# Reading a nanobody interface, mutation by mutation

We start with a 124-residue nanobody whose CDR3 loop lies along a strand of its target, while CDR1 rests against the neighbouring helices. The target is listed as thymidylate synthase, possibly a single domain of it.

The target sequence: MNSKKLESQILDSSVLVAVSEQVSSDIGGEVVILNLKSGVYHGLNEVGARIWSLIQEAKTVQEVKATLLQEYAVEQEQCDREVQELLQQLQAAELIEVKNETFA

The starting nanobody: QVQLQESGGGLVQPGGSLRLSCAASGFLFRGSSMSWVRQAPGEGREWVSDIKGRGGRTFYADSVKGRFTIARDNVKNTLYLLMDSLKSDDTAVYYCARESQLSIPGEGPDYDHWGQGTQVTVSS

The predicted pose of the binder on its target:
């Protein structure tokens, strides 16, 4: 896989870790996050807030998807797309780290 | 696939009423924030109303407040816009749109998926 610095692959086996240099607040099921490194505020809708809460402890992408499939009436393909889209946005906003298996 | 399909547009006299529907599929509708956006002939798109997923909080443009009502049915995965006291200024194509999951508070919403629109024409 040819990786770009800003586009590390997000695989089902990837481990998601929320960055420590942030503060977040749950405001009625939505979340506002301040990235302390960039000084930028981010808002998350209800689905995004649920995903964010799940990854406050390190979790694989597969674990996140499995939880959402249990909680929402949604097909696996759509859950895959929704999770992938948000995680790419969080990675680009530098709010998460994506850790993949290392062979060395 | 995210799919948004509007219906319920048509021709109506000033002071009349219409109900727009937007059938949604292919995403986590219950937790998504949804908007109605309209575009009059020769103009840019204008935000009309939105409804948040949590608690169903609703927001309206000043031009429609008191006349329009946004609603959602999370069982049928359908977004509605109930339009009363219609004016000629309300003539536009009305779009159903899904707001991005991640946003910058204080900026207008960013939309990642759009329906094809339904025409509303208010003609005296």
């Amino acid at each position: 896989m040819n990786s770009k610095k800003l586009e590390s692959q997000i695989l089902d086996s990837s481990v998601l870790v929320a960055v420590s240099e942030q503060v977040s607040s749950d405001i009625g099921g939505e979340v506002v996050i301040l990235n302390l490194k960039s000084g930028v505020y981010h808002g998350l809708n209800e689905v995004g807030a649920r995903i964010w809460s799940l990854i406050q402890e390190a979790k694989t992408v597969q674990e996140v998807k499995a939880t959402l499939l249990q909680e929402y009436a949604v097909e696996q393909e759509q859950c895959d797309r929704e999770v992938q889209e948000l995680l790419q946005q969080l990675q680009a906003a530098e709010l998460i780290e994506v850790k993949n298996e290392t062979f060395a | 696939q995210v799919q948004l399909q509007e219906s319920g547009g048509g021709l109506v006299q000033p002071g009349g009423s219409l109900r727009l529907s937007c059938a949604a599929s292919g995403f986590l509708f219950r937790g998504s924030s949804m908007s109605w956006v309209r575009q009059a002939p020769g103009e840019g798109r204008e935000w009309v109303s939105d409804i948040k997923g949590r608690g169903g909080r609703t927001f309206y443009a000043d031009s429609v407040k008191g006349r329009f009502t946004i609603a959602r049915d999370n069982v049928k995965n359908t977004l509605y816009l109930l339009m009363d006291s219609l004016k000629s200024d309300d003539t536009a194509v009305y779009y159903c749109a899904r707001e991005s999951q991640l946003s910058i508070p204080g900026e207008g919403p960013d939309y990642d998926h759009w329906g094809q629109g339904t025409q509303v024409t208010v003609s005296s």

Numbering runs sequentially along each chain, without an antibody scheme. In CDR3, Gln101 and Ser103 pair their backbones with the target's Asn45 and Gly43, and Arg98 forms salt bridges with its Glu82 and Glu85. In CDR1, Leu28 nestles against the target's Val47, Tyr72 and Val74. CDR2 reaches two more target glutamates, Glu30 and Glu46.

Structures and outcomes here are computed rather than measured, each effect coming from a comparison of how a model rates the predicted interfaces. Every mutant is made from the running best and judged against it.

## G26P

With G26P in CDR1, the nanobody is about as likely to bind as before, by the model. Gly26 makes a backbone hydrogen bond to the target's Gln78, whereas proline finds no steady partner. The backbone bond between binder Gly31 and target Val47 also disappears, so neither bond seems essential here. We keep glycine.

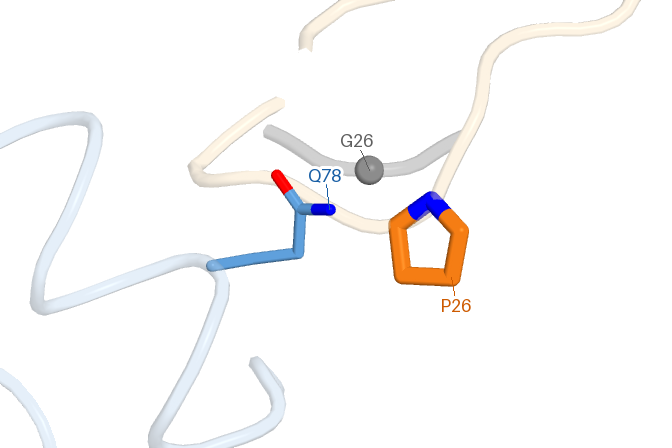
G26P beside target Gln78, with the old residue in gray, the new in orange and the target's residues in blue. Each close-up shows one of several predicted models, with close polar atoms joined by dashes; the text goes by what most predictions agree on, which may be fewer bonds.

## S32F and R98Y

Together, S32F in CDR1 and R98Y in CDR3 give a poorer predicted binder. Ser32 only grazes the target's Asn45 and Val47, while Arg98 pairs with its Glu82 and Glu85. The model cannot place this mutant reliably. Losing the positive charge is a plausible cause, but we cannot separate the two mutations.

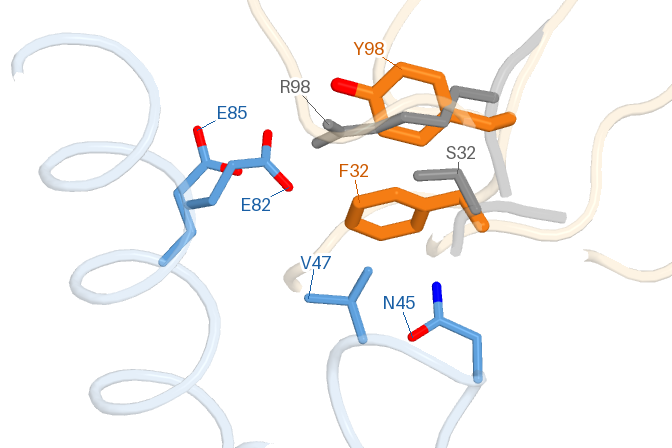
S32F and R98Y laid onto the earlier pose, with target Asn45, Val47, Glu82 and Glu85.

## L102G

L102G in CDR3 makes binding less likely, by the model. Leu102 sits among the target's His42, Leu44, Gln89 and Leu90. The mutant's pose is uncertain, but glycine presumably leaves that patch uncovered and makes the loop more flexible.

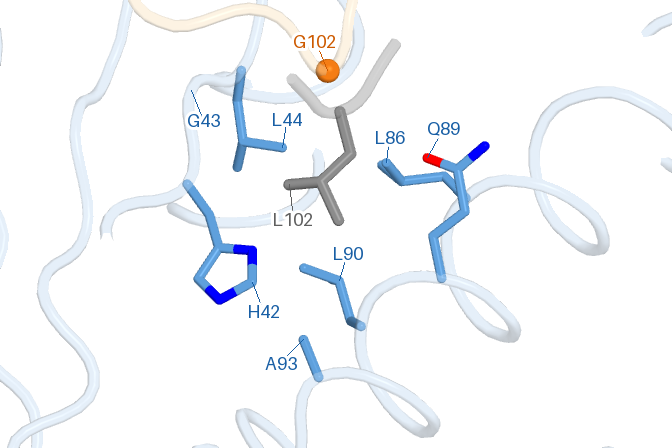
L102G among target His42, Leu44, Gln89 and Leu90.

## F27R

Back in CDR1, F27R is a poorer predicted binder. Phe27 merely brushes the target's Gln78 and Glu82, and the mutant has no dependable pose, so the contacts do not explain the loss.

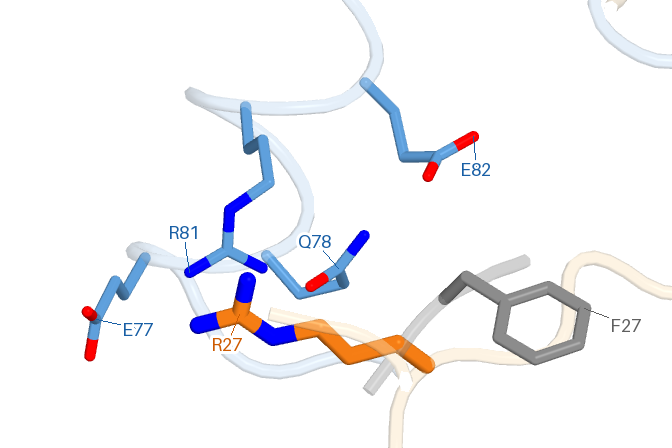
F27R laid onto the earlier pose, near target Glu77, Gln78, Arg81 and Glu82.

## G31R

The G31R mutant is less likely to bind, by the model. Gly31 brings CDR1 close enough to the target's Val47 for their backbones to hydrogen-bond. A long side chain may not fit there, although we have no trustworthy placement of the mutant to check.

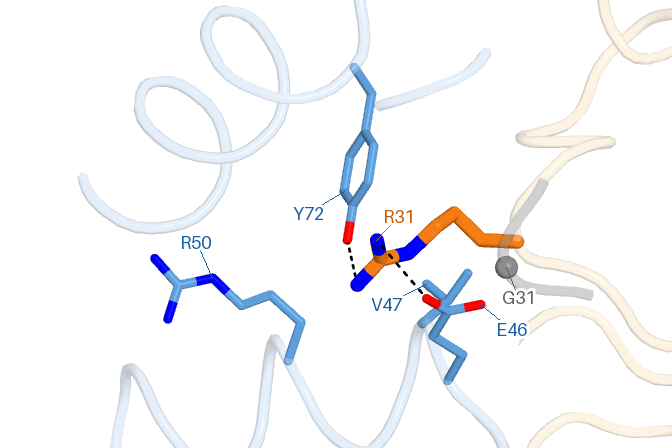
G31R near target Glu46, Val47, Arg50 and Tyr72.

## Q101I

Q101I in CDR3 yields a poorer predicted binder. Besides its backbone pairing, Gln101 lies against the target's Asn45 and Leu86 and hydrogen-bonds to the backbone of its Glu82. The model is unsure how the mutant sits. Isoleucine is shorter and branches right beside the backbone, which may be an awkward shape for this site.

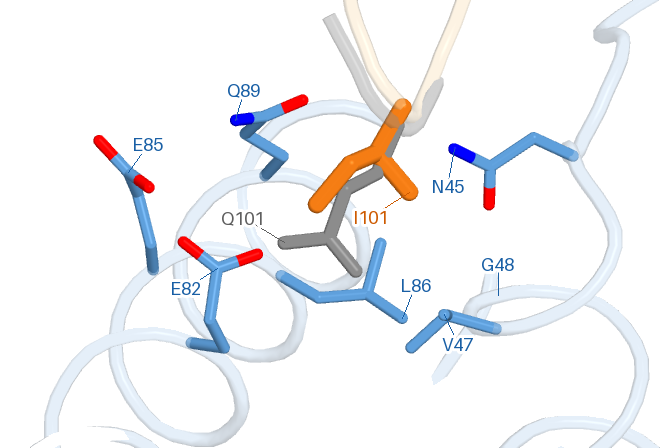
Q101I with target Asn45, Val47, Glu82 and Leu86.

## L28I

L28I is neither a better nor a poorer predicted binder. Isoleucine touches the same target residues as leucine: Val47, Tyr72, Val74 and Glu82. This largely hydrophobic patch seems to accept either shape. The starting design remains the running best.

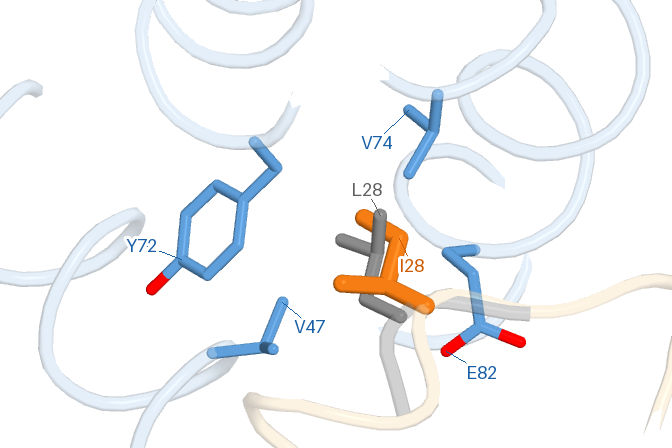
L28I against target Val47, Tyr72, Val74 and Glu82.

## L102F

By the model, L102F leaves the likelihood of binding about the same. Phenylalanine could plausibly cover the surface that leucine occupies, around the target's His42 and Leu44, but the pose is too uncertain to confirm that. Leucine stays.

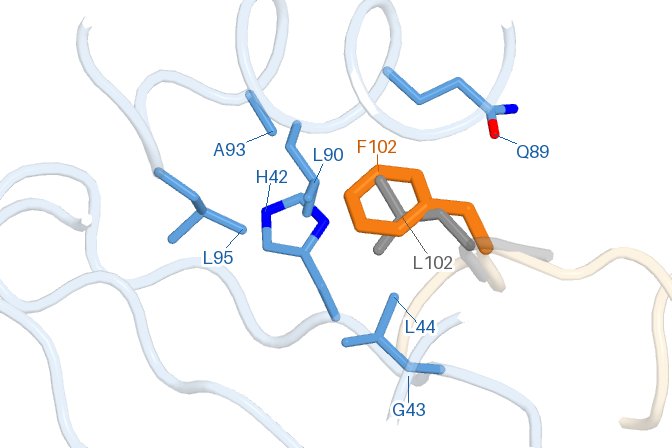
L102F among target His42, Leu44, Gln89 and Leu90.

## Q101M

Q101M gives a better predicted binder and becomes the running best. Methionine preserves the backbone pairing with the target's Asn45 and the packing against Asn45 and Leu86. It gives up the hydrogen bond to target Glu82, but now rests against that residue, Val47 and Glu85. Recalling the isoleucine mutant, we can infer that hydrophobicity helps here when the side chain is also slender and flexible.

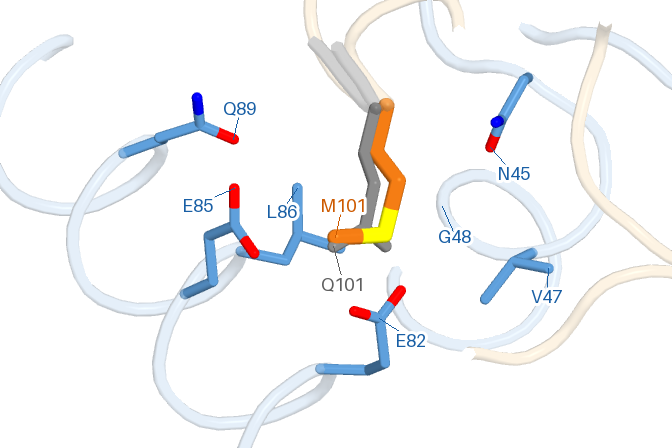
Q101M with target Asn45, Val47, Glu82, Glu85 and Leu86.

## R98D

The R98D mutant is far less likely to bind, by the model. The salt bridges to the target's Glu82 and Glu85 vanish, and aspartate makes no lasting contact, probably because those glutamates repel it. Other contacts shift too: binder Lys52 gains a salt bridge to target Glu30, but binder Glu99 comes near that same negative charge, and Arg54 loses a salt bridge to target Glu46.

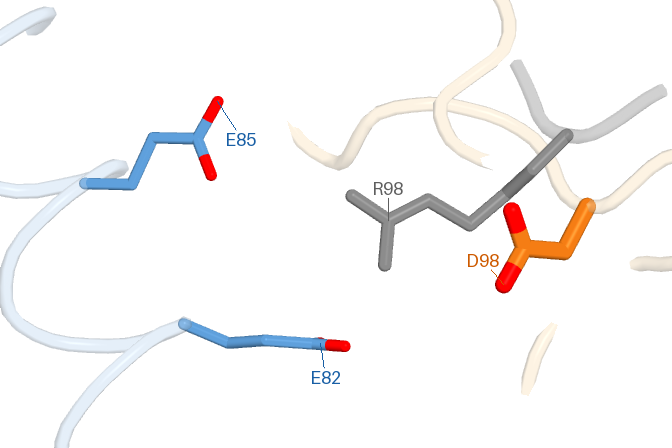
R98D opposite target Glu82 and Glu85.

## P105V

Further along CDR3, P105V makes binding more likely, by the model, and we carry it forward. In the design it replaces, Pro105 leans only on the target's Tyr41. Valine contacts both Tyr41 and His42 and forms a backbone hydrogen bond with Tyr41. Proline has no amide hydrogen to donate, so replacing it probably lets the loop extend its pairing along the target strand.

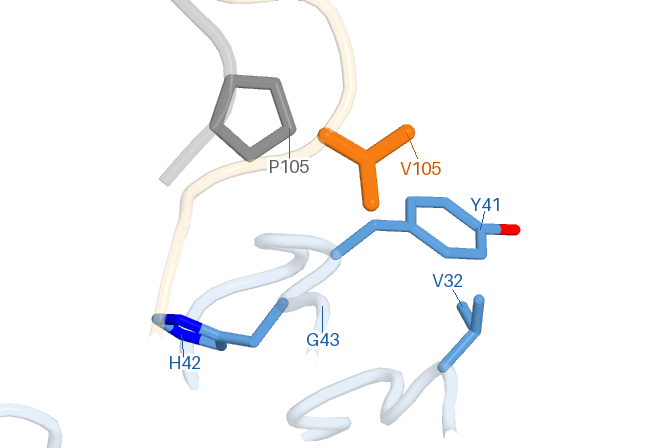
P105V alongside target Val32, Tyr41, His42 and Gly43.

## G31F

G31F produces a poorer predicted binder. The ring reaches the target's Val47 and Tyr72, replacing glycine's backbone bond. Meanwhile, binder Leu28 loses its hold on those same residues, and Arg30 loses its hydrogen bond to the backbone of target Glu71. The new side chain appears to gain its contacts by displacing its neighbours.

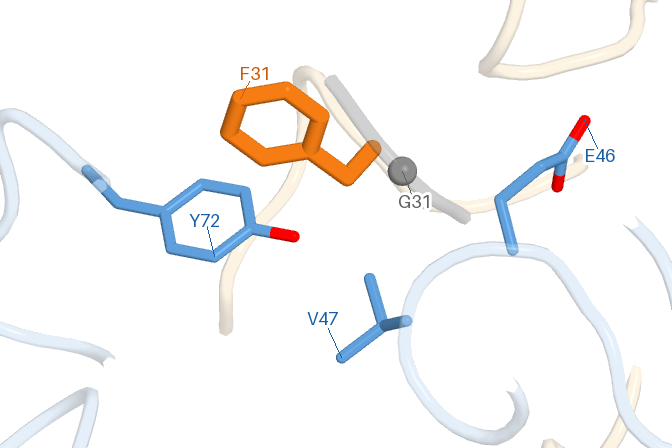
G31F near target Glu46, Val47 and Tyr72.

## R54S

In CDR2, R54S is a better predicted binder and takes over as the running best. Arg54 meets the target's Glu46 through a backbone hydrogen bond and a salt bridge. Serine retains the first and exchanges the second for a side-chain hydrogen bond. A small hydroxyl group may suit this spacing better than a long, mobile arginine, even beside a negative charge.

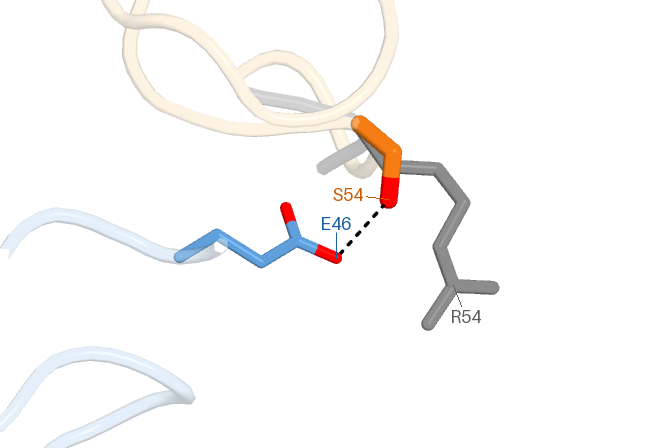
R54S beside target Glu46.

## S54N

Changing that serine with S54N makes the nanobody less likely to bind, by the model. The backbone bond to the target's Glu46 survives, but the side-chain bond does not. Asparagine can donate hydrogen bonds too, so the difference probably lies in reach and orientation. We keep serine.

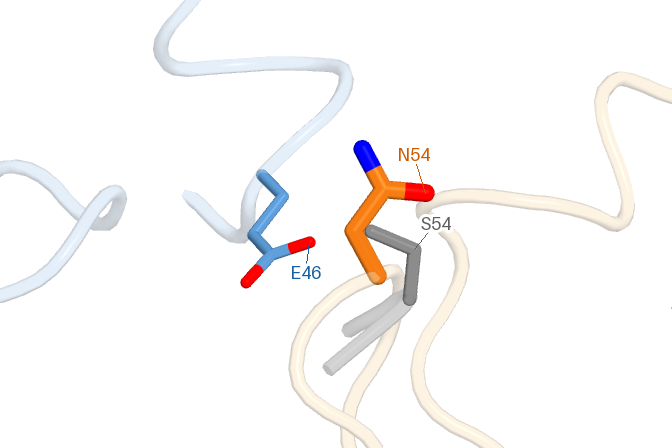
S54N beside target Glu46.

## G31I and R98K

Combining G31I with R98K gives a far poorer predicted binder. Ile31 trades glycine's backbone bond for contact with the target's Val47 and Tyr72, and binder Arg30 comes away from Tyr72. Lys98 still pairs with target Glu82 but misses Glu85, perhaps because it lacks arginine's broad charged group. Either mutation, or both, could be responsible.

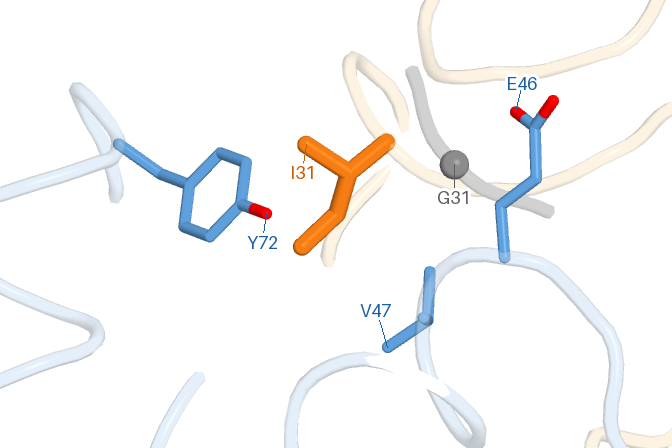
G31I near target Glu46, Val47 and Tyr72.

## F27R in a different background

Made on the current running best, F27R leaves the nanobody far less likely to bind, by the model. Phe27 by now rests on the target's Glu82. Arginine instead touches target Ala73 and makes a backbone hydrogen bond to Gln78. Hydrogen bonds from binder Gly26, Gly31 and Ser100 to target Arg81, Val47 and Gln89, respectively, are lost, suggesting that phenylalanine helps to position the loops.

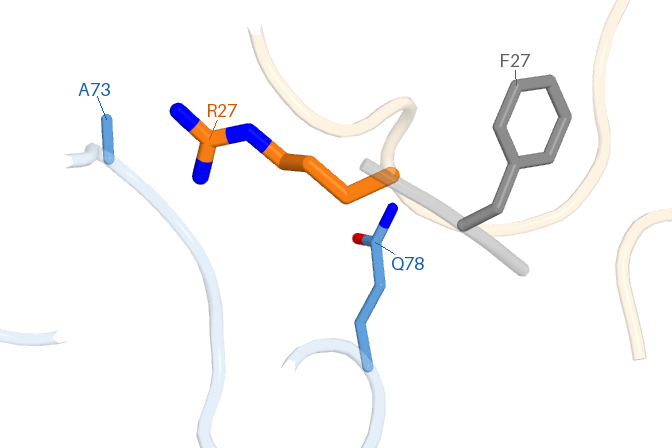
F27R with target Ala73 and Gln78, the old binder laid onto the new pose.

## M101W

M101W is a far poorer predicted binder. Tryptophan keeps methionine's backbone bond and touches the same target residues, Asn45, Val47, Glu82 and Leu86, so the contacts alone offer no explanation. One possibility is that the large, rigid ring crowds a site that a flexible chain fills comfortably.

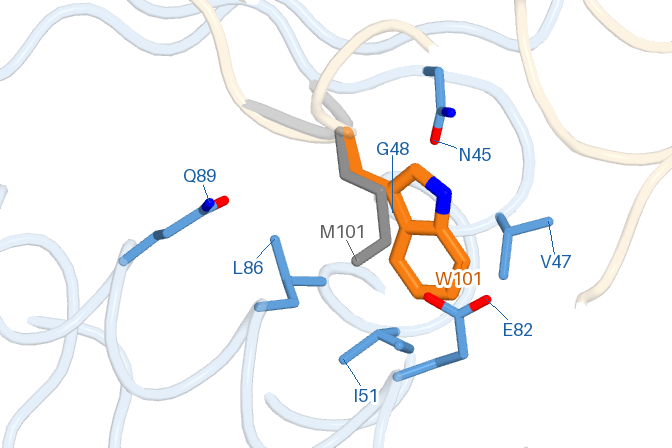
M101W with target Asn45, Val47, Glu82 and Leu86.

## L102Y and S103Y

With L102Y and S103Y together, the nanobody is more likely to bind, by the model, and both mutations are kept. Tyr102 retains leucine's contacts with the target's His42, Leu44 and Gln89, exchanges Leu90 for Ala93, and hydrogen-bonds to His42. Tyr103 loses serine's side-chain bond to target Gly43 but keeps the backbone pairing, lies over Gly43 and Leu44, and hydrogen-bonds to Glu30.

Elsewhere, binder Val105 gains contact with target Val32, while Gly31 loses its bond to target Val47. The tyrosines plausibly help by combining broad rings with polar tips, though we cannot credit either alone.

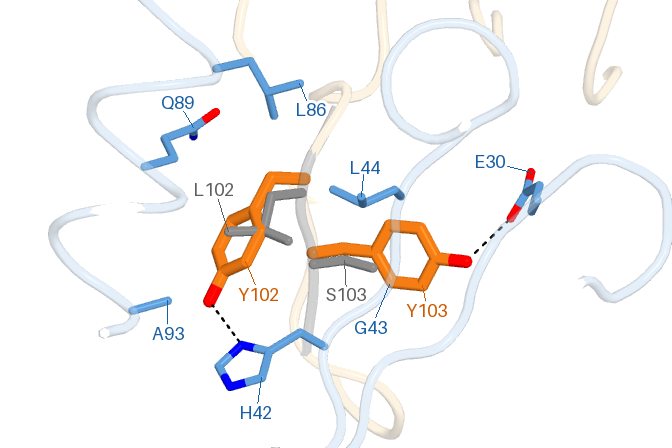
L102Y and S103Y with target Glu30, His42, Gly43, Leu44, Gln89 and Ala93.

## What this target wants

The best design overall carries R54S, Q101M, L102Y, S103Y and P105V, and is a far better predicted binder than the start, with a confidently modelled interface.

Its sequence: QVQLQESGGGLVQPGGSLRLSCAASGFLFRGSSMSWVRQAPGEGREWVSDIKGSGGRTFYADSVKGRFTIARDNVKNTLYLLMDSLKSDDTAVYYCARESMYYIVGEGPDYDHWGQGTQVTVSS

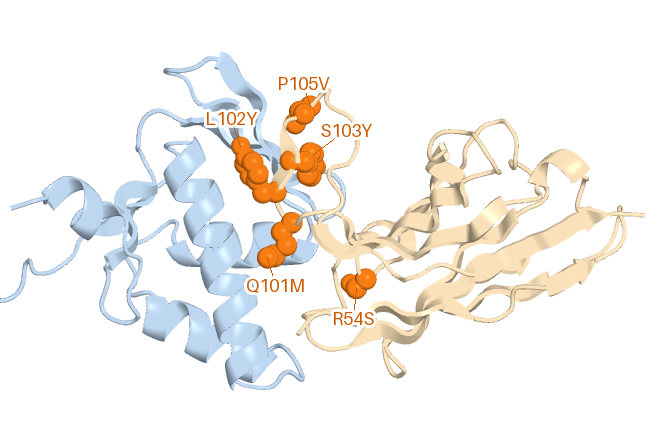
The final complex, with the target in pale blue, the binder in pale orange and the side chains that differ from the start as orange spheres.

The predictions favor a CDR3 whose backbone pairs with the target's Tyr41, Gly43 and Asn45. Along that stretch, they prefer a flexible, unbranched methionine at binder position 101, a substantial side chain at 102, best seen as tyrosine together with Tyr103, and a residue with a free backbone amide, such as valine, at 105. Arginine at 98 spans the target's Glu82 and Glu85.

In the other loops, the predictions favor phenylalanine at 27, leucine or isoleucine at 28 for the patch around target Val47 and Tyr72, glycine at 31, and a small hydrogen-bond donor, serine, at 54 facing target Glu46.

They disfavor a negative charge at 98, arginine at 27, bulk at 31, isoleucine or tryptophan at 101, and glycine at 102. Although this face of the target is rich in glutamate, adding positive charge is not enough in these models: each side chain also has to fit its site.